An isoleucine on one of the target's loops lies against a row of side chains from the binder's second helix, with a tyrosine from the third helix alongside. The target is a chitin-binding type-2 domain-containing protein from Cucujiformia, and the binder is a three-helix minibinder of 66 residues.

Target sequence: MKILILLLLGLYQATGQNYSCVTTGRFRYKDPTCRSYYMCVQYSGSYVKSDYTCPSNMIFNPTTQVCSSSGVCIDNICDTLPLVPLFPKIPDPNGPDCRTYVQCMGIINRYPVIGVCPDGLLFDKNLNPEPGCWLIGNC

Starting binder: QSPQQLLDELYKISTKIIERFDGQYGQPGQSREQRLERLKQAIKEDPKLRQLYDQYEEIDRQFQQQ

Co-folded model of the target and the binder:
Amino acid sequence: MKILILLLLGLYQATGQNYSCVTTGRFRYKDPTCRSYYMCVQYSGSYVKSDYTCPSNMIFNPTTQVCSSSGVCIDNICDTLPLVPLFPKIPDPNGPDCRTYVQCMGIINRYPVIGVCPDGLLFDKNLNPEPGCWLIGNC
Amino acid sequence: QSPQQLLDELYKISTKIIERFDGQYGQPGQSREQRLERLKQAIKEDPKLRQLYDQYEEIDRQFQQQ
């Protein structure tokens, strides 16, 4: 019992990301195959979370929130980034129109989060002083 | 607290962690992978780093609930 609880806590800490529902939608898990996701639906004032796996030869595209044969797996996209600057924003491989970007959260166990630029702005990887959303995109 | 306020606090706490770590455990010429492993070990051994990291984890949990 205690060993199992400690292992579960260790696995949670190893990913850094919690996988709880706070809005309706479909969301990635930490998964090198990029096929695992969960779905959040609101029912009776609370969320119901259900786990799914994309069909063979597909990955879960976290930007479009659907299984896709053309999606780009971003499971390890944050692994090689330096510790500074903190929480870096980088181009979204699944967002060539620069409407979305990836932000790497965490300091020990880092994880990618899909960000969306405000209406009228596009992600610029070369923006000073740091990458962000601007009038002219460059992703 | 708003999502932006929580993110600002994450930046502040993370900055304190990195500054204390580099100030007391810094070693030139380390790869980022070596530096990360040393940070993990320092958090286990240094009560102040451990306290800061626990605070980071709590704020990050709240941020993810937004």

That isoleucine is target Ile108. Nearby, the binder's first helix covers target Leu86, Phe87 and Ile107, while its third runs past target Met105 and Tyr111 toward Asn18 and Val22.

Each trial makes one mutation in the parent, meaning the best design so far. Every structure here, and every rise, fall or lack of change in binding, is a computed estimate rather than a measurement.

## Trial 1: Ser14 to Leu

Q: What happens when we mutate Ser14 to Leu in the binder's first helix?

A: Computed binding goes down sharply. Serine rests against target Leu86, but with leucine the binder has no reliably predicted position on the target. A hydrophobic neighbor might seem to invite leucine, yet there is probably too little room for it. The starting design remains the parent.

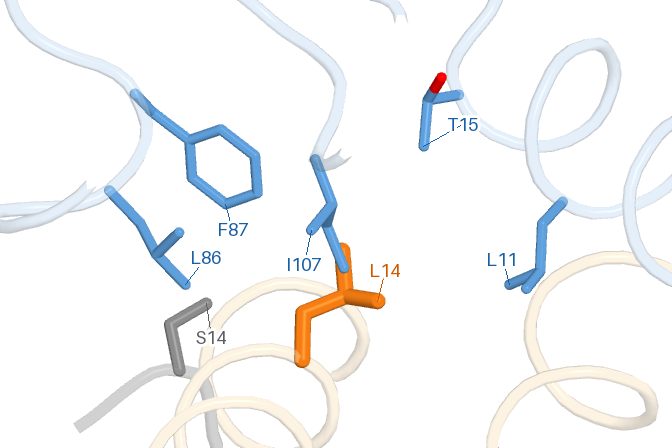
Ser14 to Leu, with the old side chain in gray, the new one in orange, and target residues including Leu86, Phe87 and Ile107 in blue. These views use one predicted model apiece and draw its polar contacts as dashes; only those that persist from model to model count as bonds in the text.

## Trial 2: Arg32 to Asn

Q: How does the second helix respond to shortening Arg32 to Asn?

A: Computed binding stays about the same. Arginine lies against target Thr80 and hydrogen bonds to its backbone. Asparagine bonds to the backbone of target Thr80 and Leu81 and touches Pro82. One polar arrangement seems to substitute for another, and the parent keeps Arg32.

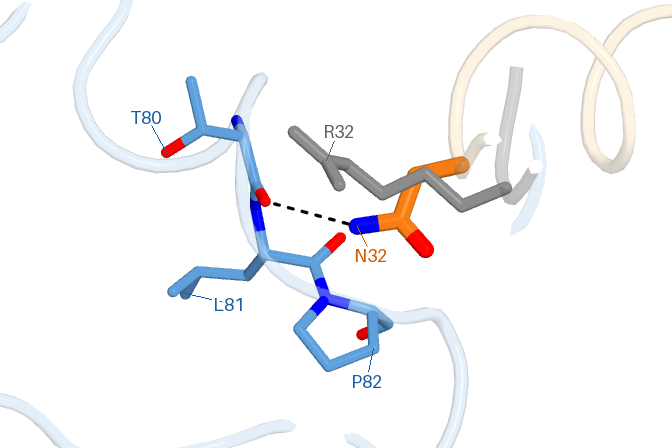
Arg32 to Asn beside target Thr80, Leu81 and Pro82.

## Trial 3: Gln66 to Leu

Q: What does Gln66 to Leu do at the binder's very end?

A: It sends computed binding down, so Gln66 stays. Both side chains only graze target Val22. Elsewhere, binder Ile18 gains contact with target Leu83, and binder Gln64 loses a hydrogen bond to the backbone of target Gly16. These shifts do not clearly explain the decline.

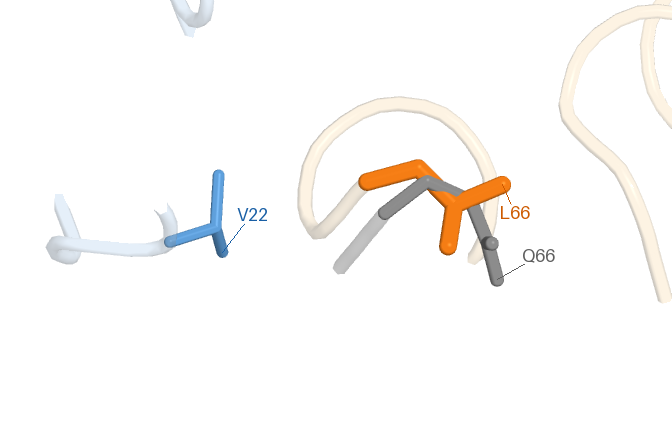
Gln66 to Leu near target Val22, with the old binder laid onto the new pose.

## Trial 4: Lys40 to Arg

Q: What comes of Lys40 to Arg, which keeps a positive charge in the second helix?

A: There is little change in computed binding. Either residue leans on target Ile108. Both have a flexible hydrocarbon stem behind a charged tip, which probably lets them cover the isoleucine in much the same way. Lys40 is retained.

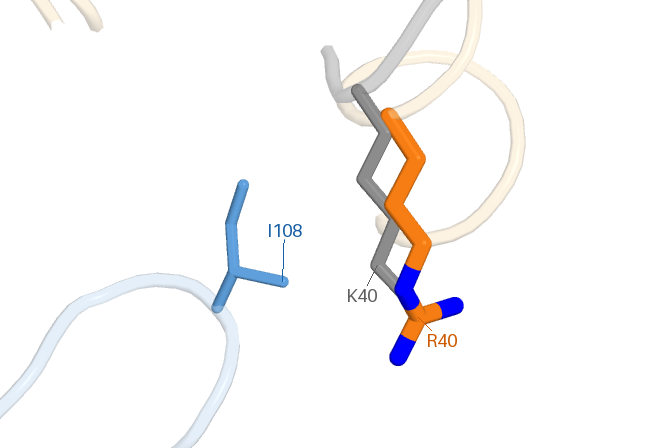
Lys40 to Arg next to target Ile108.

## Trial 5: Asp60 to His

Q: How does Asp60 to His fare in the third helix?

A: Computed binding goes down steeply. Aspartate hydrogen bonds to target Tyr111, whereas the histidine variant yields no trustworthy model of the complex. Histidine can form hydrogen bonds too, but its larger, mostly neutral ring may be a poor stand-in for a carboxylate. The mutation is dropped.

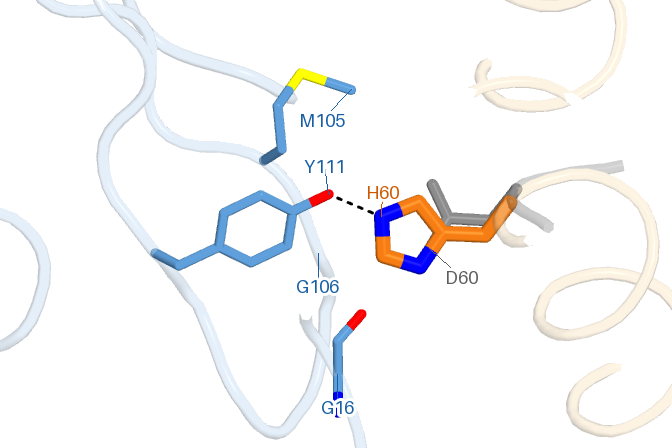
Asp60 to His among target Gly16, Met105, Gly106 and Tyr111.

## Trial 6: Tyr56 to Val

Q: One turn earlier on that helix, what is the effect of Tyr56 to Val?

A: Computed binding goes far down, and Tyr56 stays. Tyrosine nestles against target Phe87, Gly106 and Ile107 and hydrogen bonds to the Gly106 backbone. With valine, the binder cannot be placed with confidence. A short, branched side chain probably cannot span this patch, and valine is also less suited to helices.

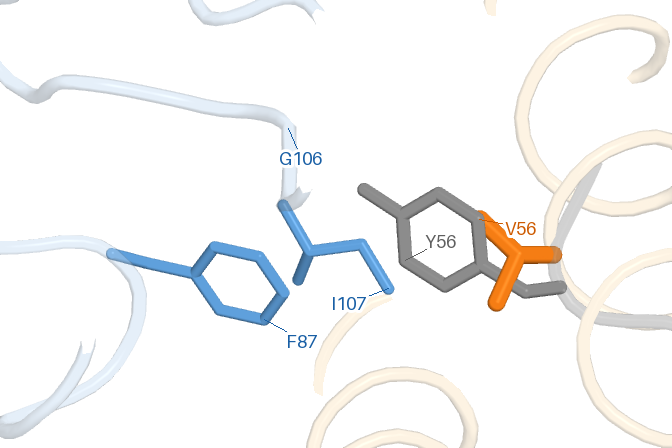
Tyr56 to Val by target Phe87, Gly106 and Ile107, with the variant laid onto the parent's pose.

## Trial 7: Arg32 to Tyr

Q: What if the second helix takes an aromatic ring through Arg32 to Tyr?

A: Computed binding drops a long way. Arginine's hydrogen bond to the backbone of target Thr80 gives way to an uncertain binding arrangement. Since asparagine is tolerated, lost charge is an unlikely explanation by itself, and the rigid ring may simply fit badly. The parent is unchanged.

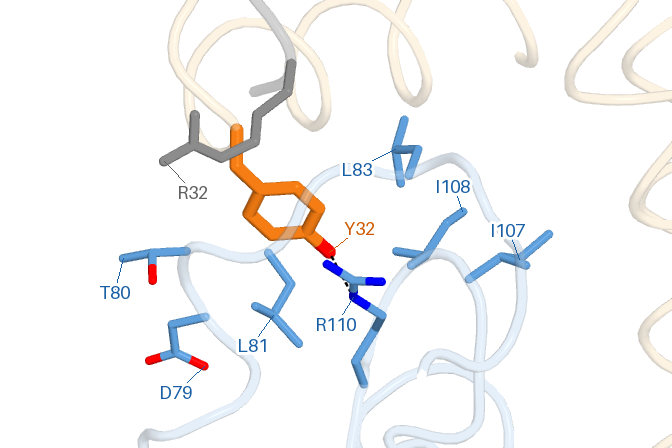
Arg32 to Tyr with target residues including Asp79, Thr80, Leu81 and Arg110.

## Trial 8: Asp60 to Ser

Q: Where does Asp60 to Ser, a small polar replacement in the third helix, take the design?

A: Sharply down in computed binding. The parent hydrogen bonds to target Tyr111 from here, while the variant has no dependable predicted fit. Serine adds no bulk, which suggests that aspartate's reach or charge matters. Asp60 is kept.

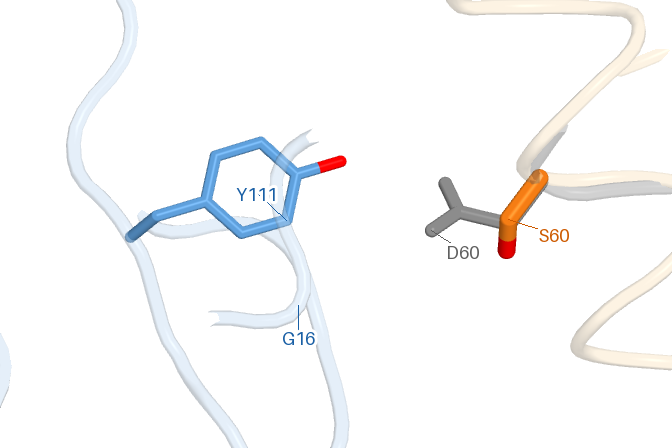
Asp60 to Ser near target Gly16 and Tyr111, with the variant laid onto the parent's pose.

## Trial 9: Lys40 to Phe

Q: What follows from making the second helix more hydrophobic with Lys40 to Phe?

A: Computed binding goes down heavily, so lysine remains. Its contact with target Ile108 might seem a natural job for phenylalanine, but no convincing complex emerges. Given that arginine is tolerated, this position appears to need flexibility, a charged tip, or both.

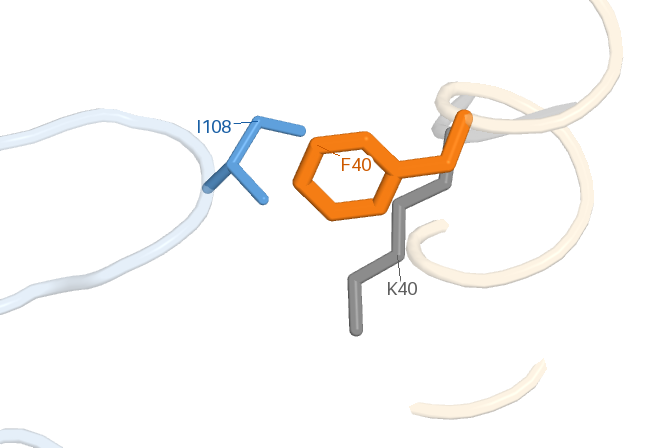
Lys40 to Phe beside target Ile108, with the variant laid onto the parent's pose.

## Trial 10: Ser14 to Gly

Q: What happens when Ser14 to Gly removes a side chain from the first helix?

A: Computed binding goes up substantially, and this design becomes the parent. Where serine presses on target Leu86, glycine only brushes Leu86 and Ile107. Binder Asp60 gains packing against target Tyr111, although binder Ile17 and Tyr53 lose contact with target Ile107, and binder Gln64 loses its bond to target Gly16.

Glycine usually costs a helix some stability. Here, together with the leucine result, the gain suggests that clearance matters more, perhaps letting the helix settle comfortably against the target.

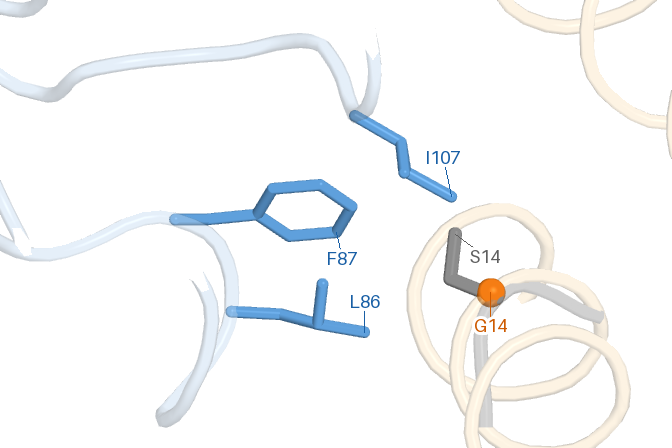
Ser14 to Gly facing target Leu86, Phe87 and Ile107.

## Trial 11: Gln65 to Tyr

Q: With Gly14 in place, what does Gln65 to Tyr do at the end of the third helix?

A: Computed binding goes down. In this parent, glutamine only skims target Asn18, Ser20 and Val22. Tyrosine sits firmly against them and hydrogen bonds to Asn18, while binder Gln64 gains a bond to that residue's backbone. The added contacts do not account for the loss, and Gln65 stays.

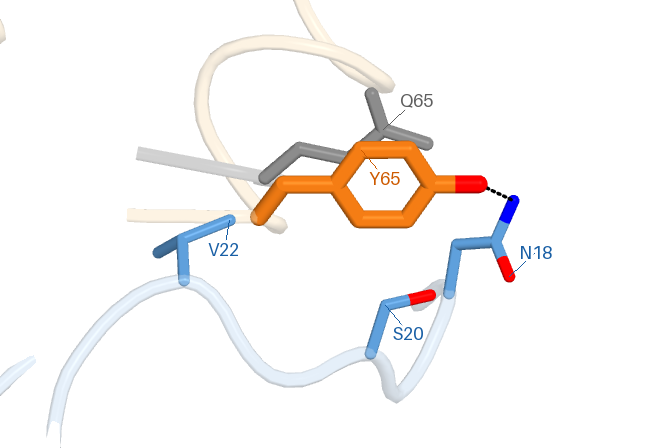
Gln65 to Tyr alongside target Asn18, Ser20 and Val22.

## Trial 12: Gln65 to Ser

Q: And what about Gln65 to Ser at the same spot?

A: Computed binding holds roughly steady. Serine keeps glutamine's faint contact with target Asn18 and Val22 but no longer reaches Ser20. The longer side chain apparently contributes little, and the parent carries on as before.

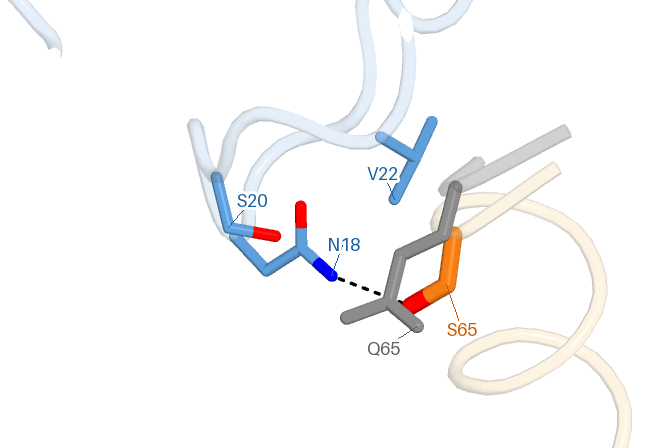
Gln65 to Ser near target Asn18, Ser20 and Val22.

## Trial 13: Phe63 to Met

Q: How does the third helix handle Phe63 to Met, one hydrophobic residue for another?

A: Computed binding goes down by a wide margin. Phenylalanine lies against target Met105, and without it the binder's placement becomes unreliable. Aromatic rings pair well with methionine's sulfur, so a flexible chain may lack the broad face this contact needs. Phe63 is retained.

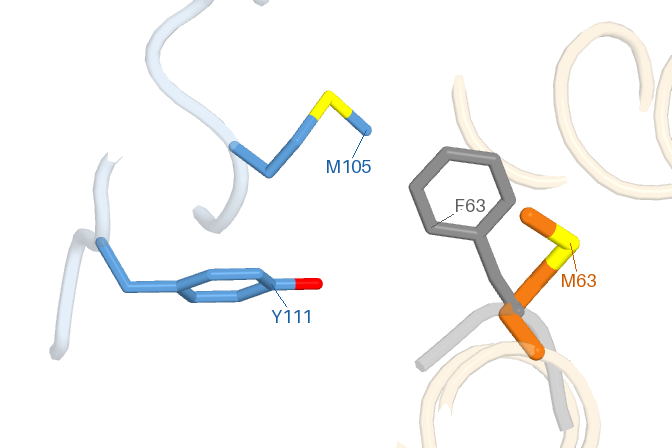
Phe63 to Met by target Met105 and Tyr111, with the variant laid onto the parent's pose.

## Trial 14: Tyr11 to Ile

Q: Back on the first helix, what is the result of Tyr11 to Ile?

A: The mutation brings computed binding down and is set aside. Tyrosine covers target Leu86 and Phe87, whereas isoleucine reaches only Phe87. Binder Gln64 gains hydrogen bonds to target Tyr111 and the Asn18 backbone, but these apparently do not repay the lost coverage.

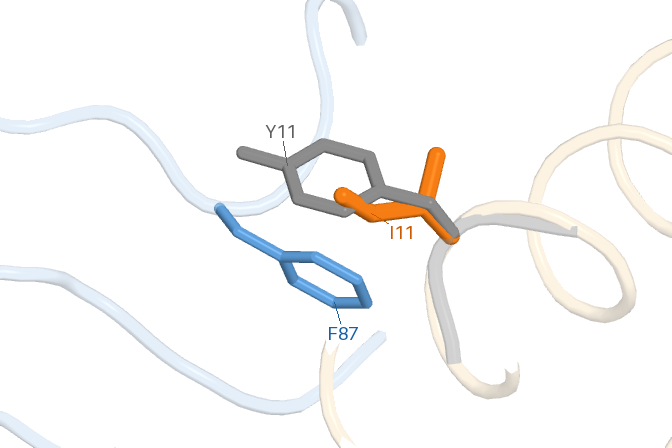
Tyr11 to Ile at target Phe87, with the old binder laid onto the new pose.

## Trial 15: Gln65 to Val

Q: What does a branched side chain, from Gln65 to Val, do at the third helix's tip?

A: Computed binding goes down. Like glutamine, valine makes only glancing contact with target Asn18 and Val22. Binder Gln64 gains contact with target Gln17 and a bond to the Asn18 backbone. The cost may instead come from putting a hydrophobic residue at the interface's edge. Glutamine stays.

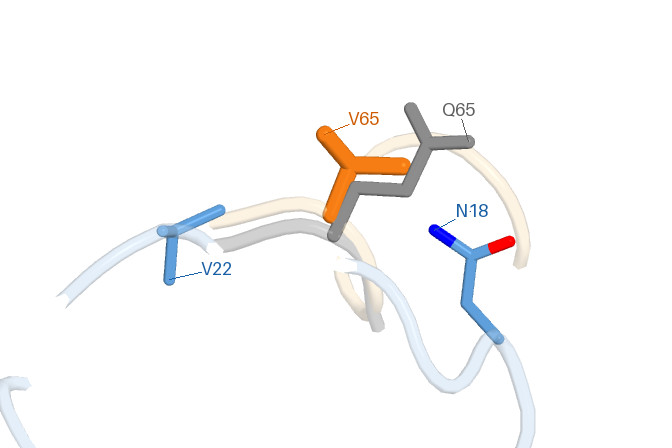
Gln65 to Val near target Asn18 and Val22, with the old binder laid onto the new pose.

## Trial 16: Gly14 to His

Q: How does the first helix respond to Gly14 to His?

A: Computed binding falls steeply, and Gly14 is kept. Glycine sits just within reach of target Leu86 and Ile107, while histidine leaves no credible bound arrangement. A polar ring fares much as leucine does, pointing to size as the likely problem.

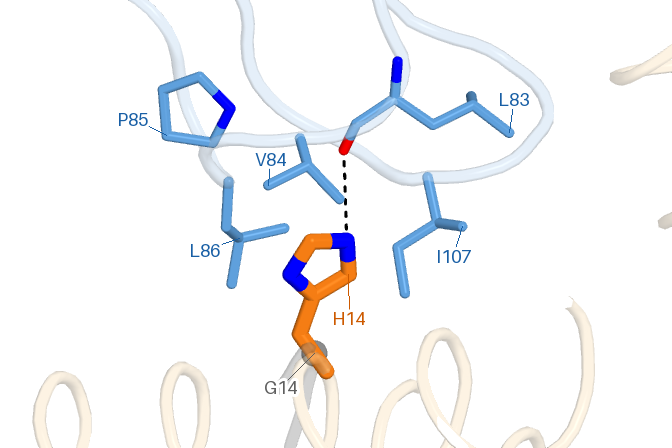
Gly14 to His with target residues including Val84, Pro85, Leu86 and Ile107.

## Trial 17: Gln65 to Asp

Q: What if Gln65 to Asp puts a negative charge at the end of the third helix?

A: Computed binding is essentially unchanged, and so is the parent. Aspartate turns a light touch on target Asn18 into close contact and a hydrogen bond. Binder Phe63 also meets target Thr15, and binder Gln64 meets target Gln17. Extra contacts along this edge seem to be worth little.

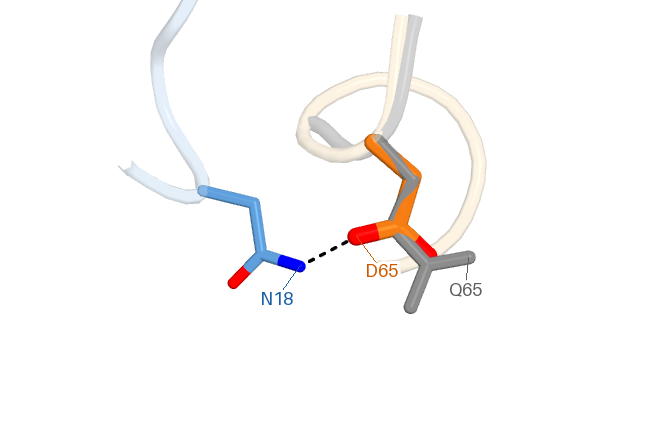
Gln65 to Asp beside target Asn18, with the old binder laid onto the new pose.

## Trial 18: Tyr56 to Phe

Q: What comes of removing a hydroxyl from the third helix with Tyr56 to Phe?

A: Computed binding goes up, and Phe56 joins Gly14 in the parent. The ring still rests on target Phe87, Gly106 and Ile107, though the hydrogen bond to Gly106 is gone. Binder Ile17 and Tyr53 regain contact with target Ile107, and binder Ile18 joins them.

Read alongside the valine result, this suggests that the ring is what counts. A buried hydroxyl must shed its water, and its hydrogen bond may not have covered that cost.

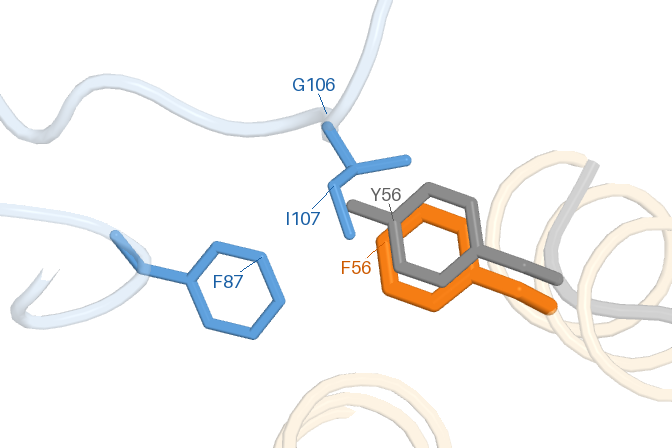
Tyr56 to Phe against target Phe87, Gly106 and Ile107.

## Trial 19: Asp60 to Tyr

Q: What happens when Asp60 to Tyr adds a ring one turn farther along?

A: Computed binding goes down drastically, so the parent keeps Asp60. Aspartate both touches and hydrogen bonds to target Tyr111, while the tyrosine variant cannot be positioned reliably. With histidine and serine faring similarly, a compact carboxylate seems the best suited of those tried.

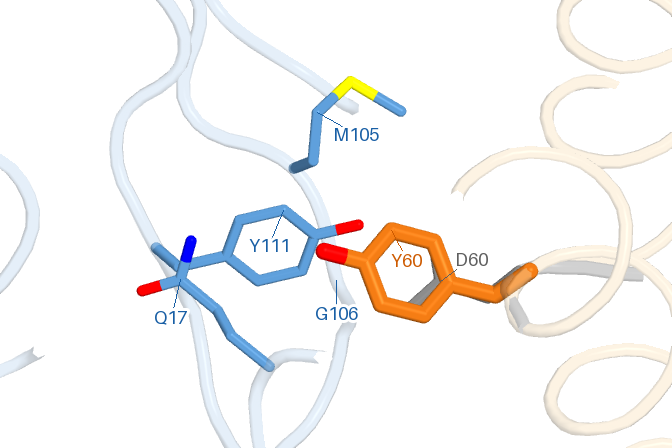
Asp60 to Tyr among target Gln17, Met105, Gly106 and Tyr111, with the variant laid onto the parent's pose.

## What the target wants

The best design carries Ser14 to Gly and Tyr56 to Phe. Its computed binding is far above that of the starting design, and its interface is confidently predicted.

Final binder: QSPQQLLDELYKIGTKIIERFDGQYGQPGQSREQRLERLKQAIKEDPKLRQLYDQFEEIDRQFQQQ

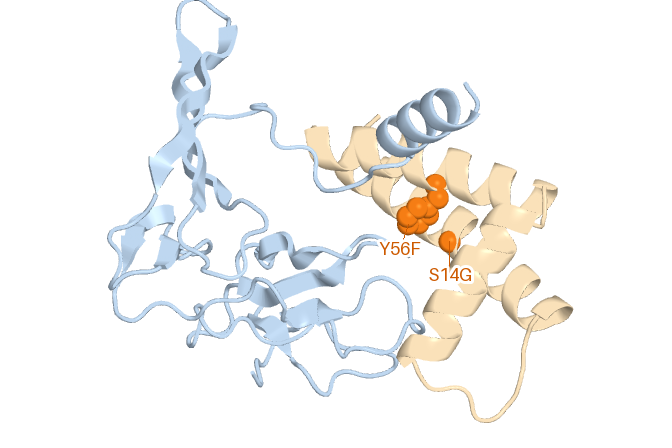
The final complex, with the target in pale blue, the binder in pale orange, and the Ser14 to Gly and Tyr56 to Phe changes as orange spheres.

The predictions favor broad hydrophobic coverage of the target's loops. Binder Leu7, Leu10 and Tyr11 gather around target Phe87, and binder Ile17, Ile18, Tyr53 and Phe56 around target Ile107. Binder Leu36, Leu39, Lys40, Ile43 and Tyr53 enclose target Ile108. Many of these positions are untested, but the trials support aromatic rings at binder positions 11, 56 and 63, with phenylalanine preferred at 56 and the ring at 63 facing target Met105.

They also favor glycine at binder position 14 and aspartate at 60, opposite target Tyr111. Position 40 suits a long, flexible, positive side chain, and position 32 accepts arginine or asparagine, both able to hydrogen bond to the target's backbone.

The changes to avoid, by these predictions, are bulk at 14, aromatic rings at 32 and 40, replacing Asp60, and more hydrophobic residues at 65 and 66. That tail is best left polar, since extra contacts there bring no gain in computed binding.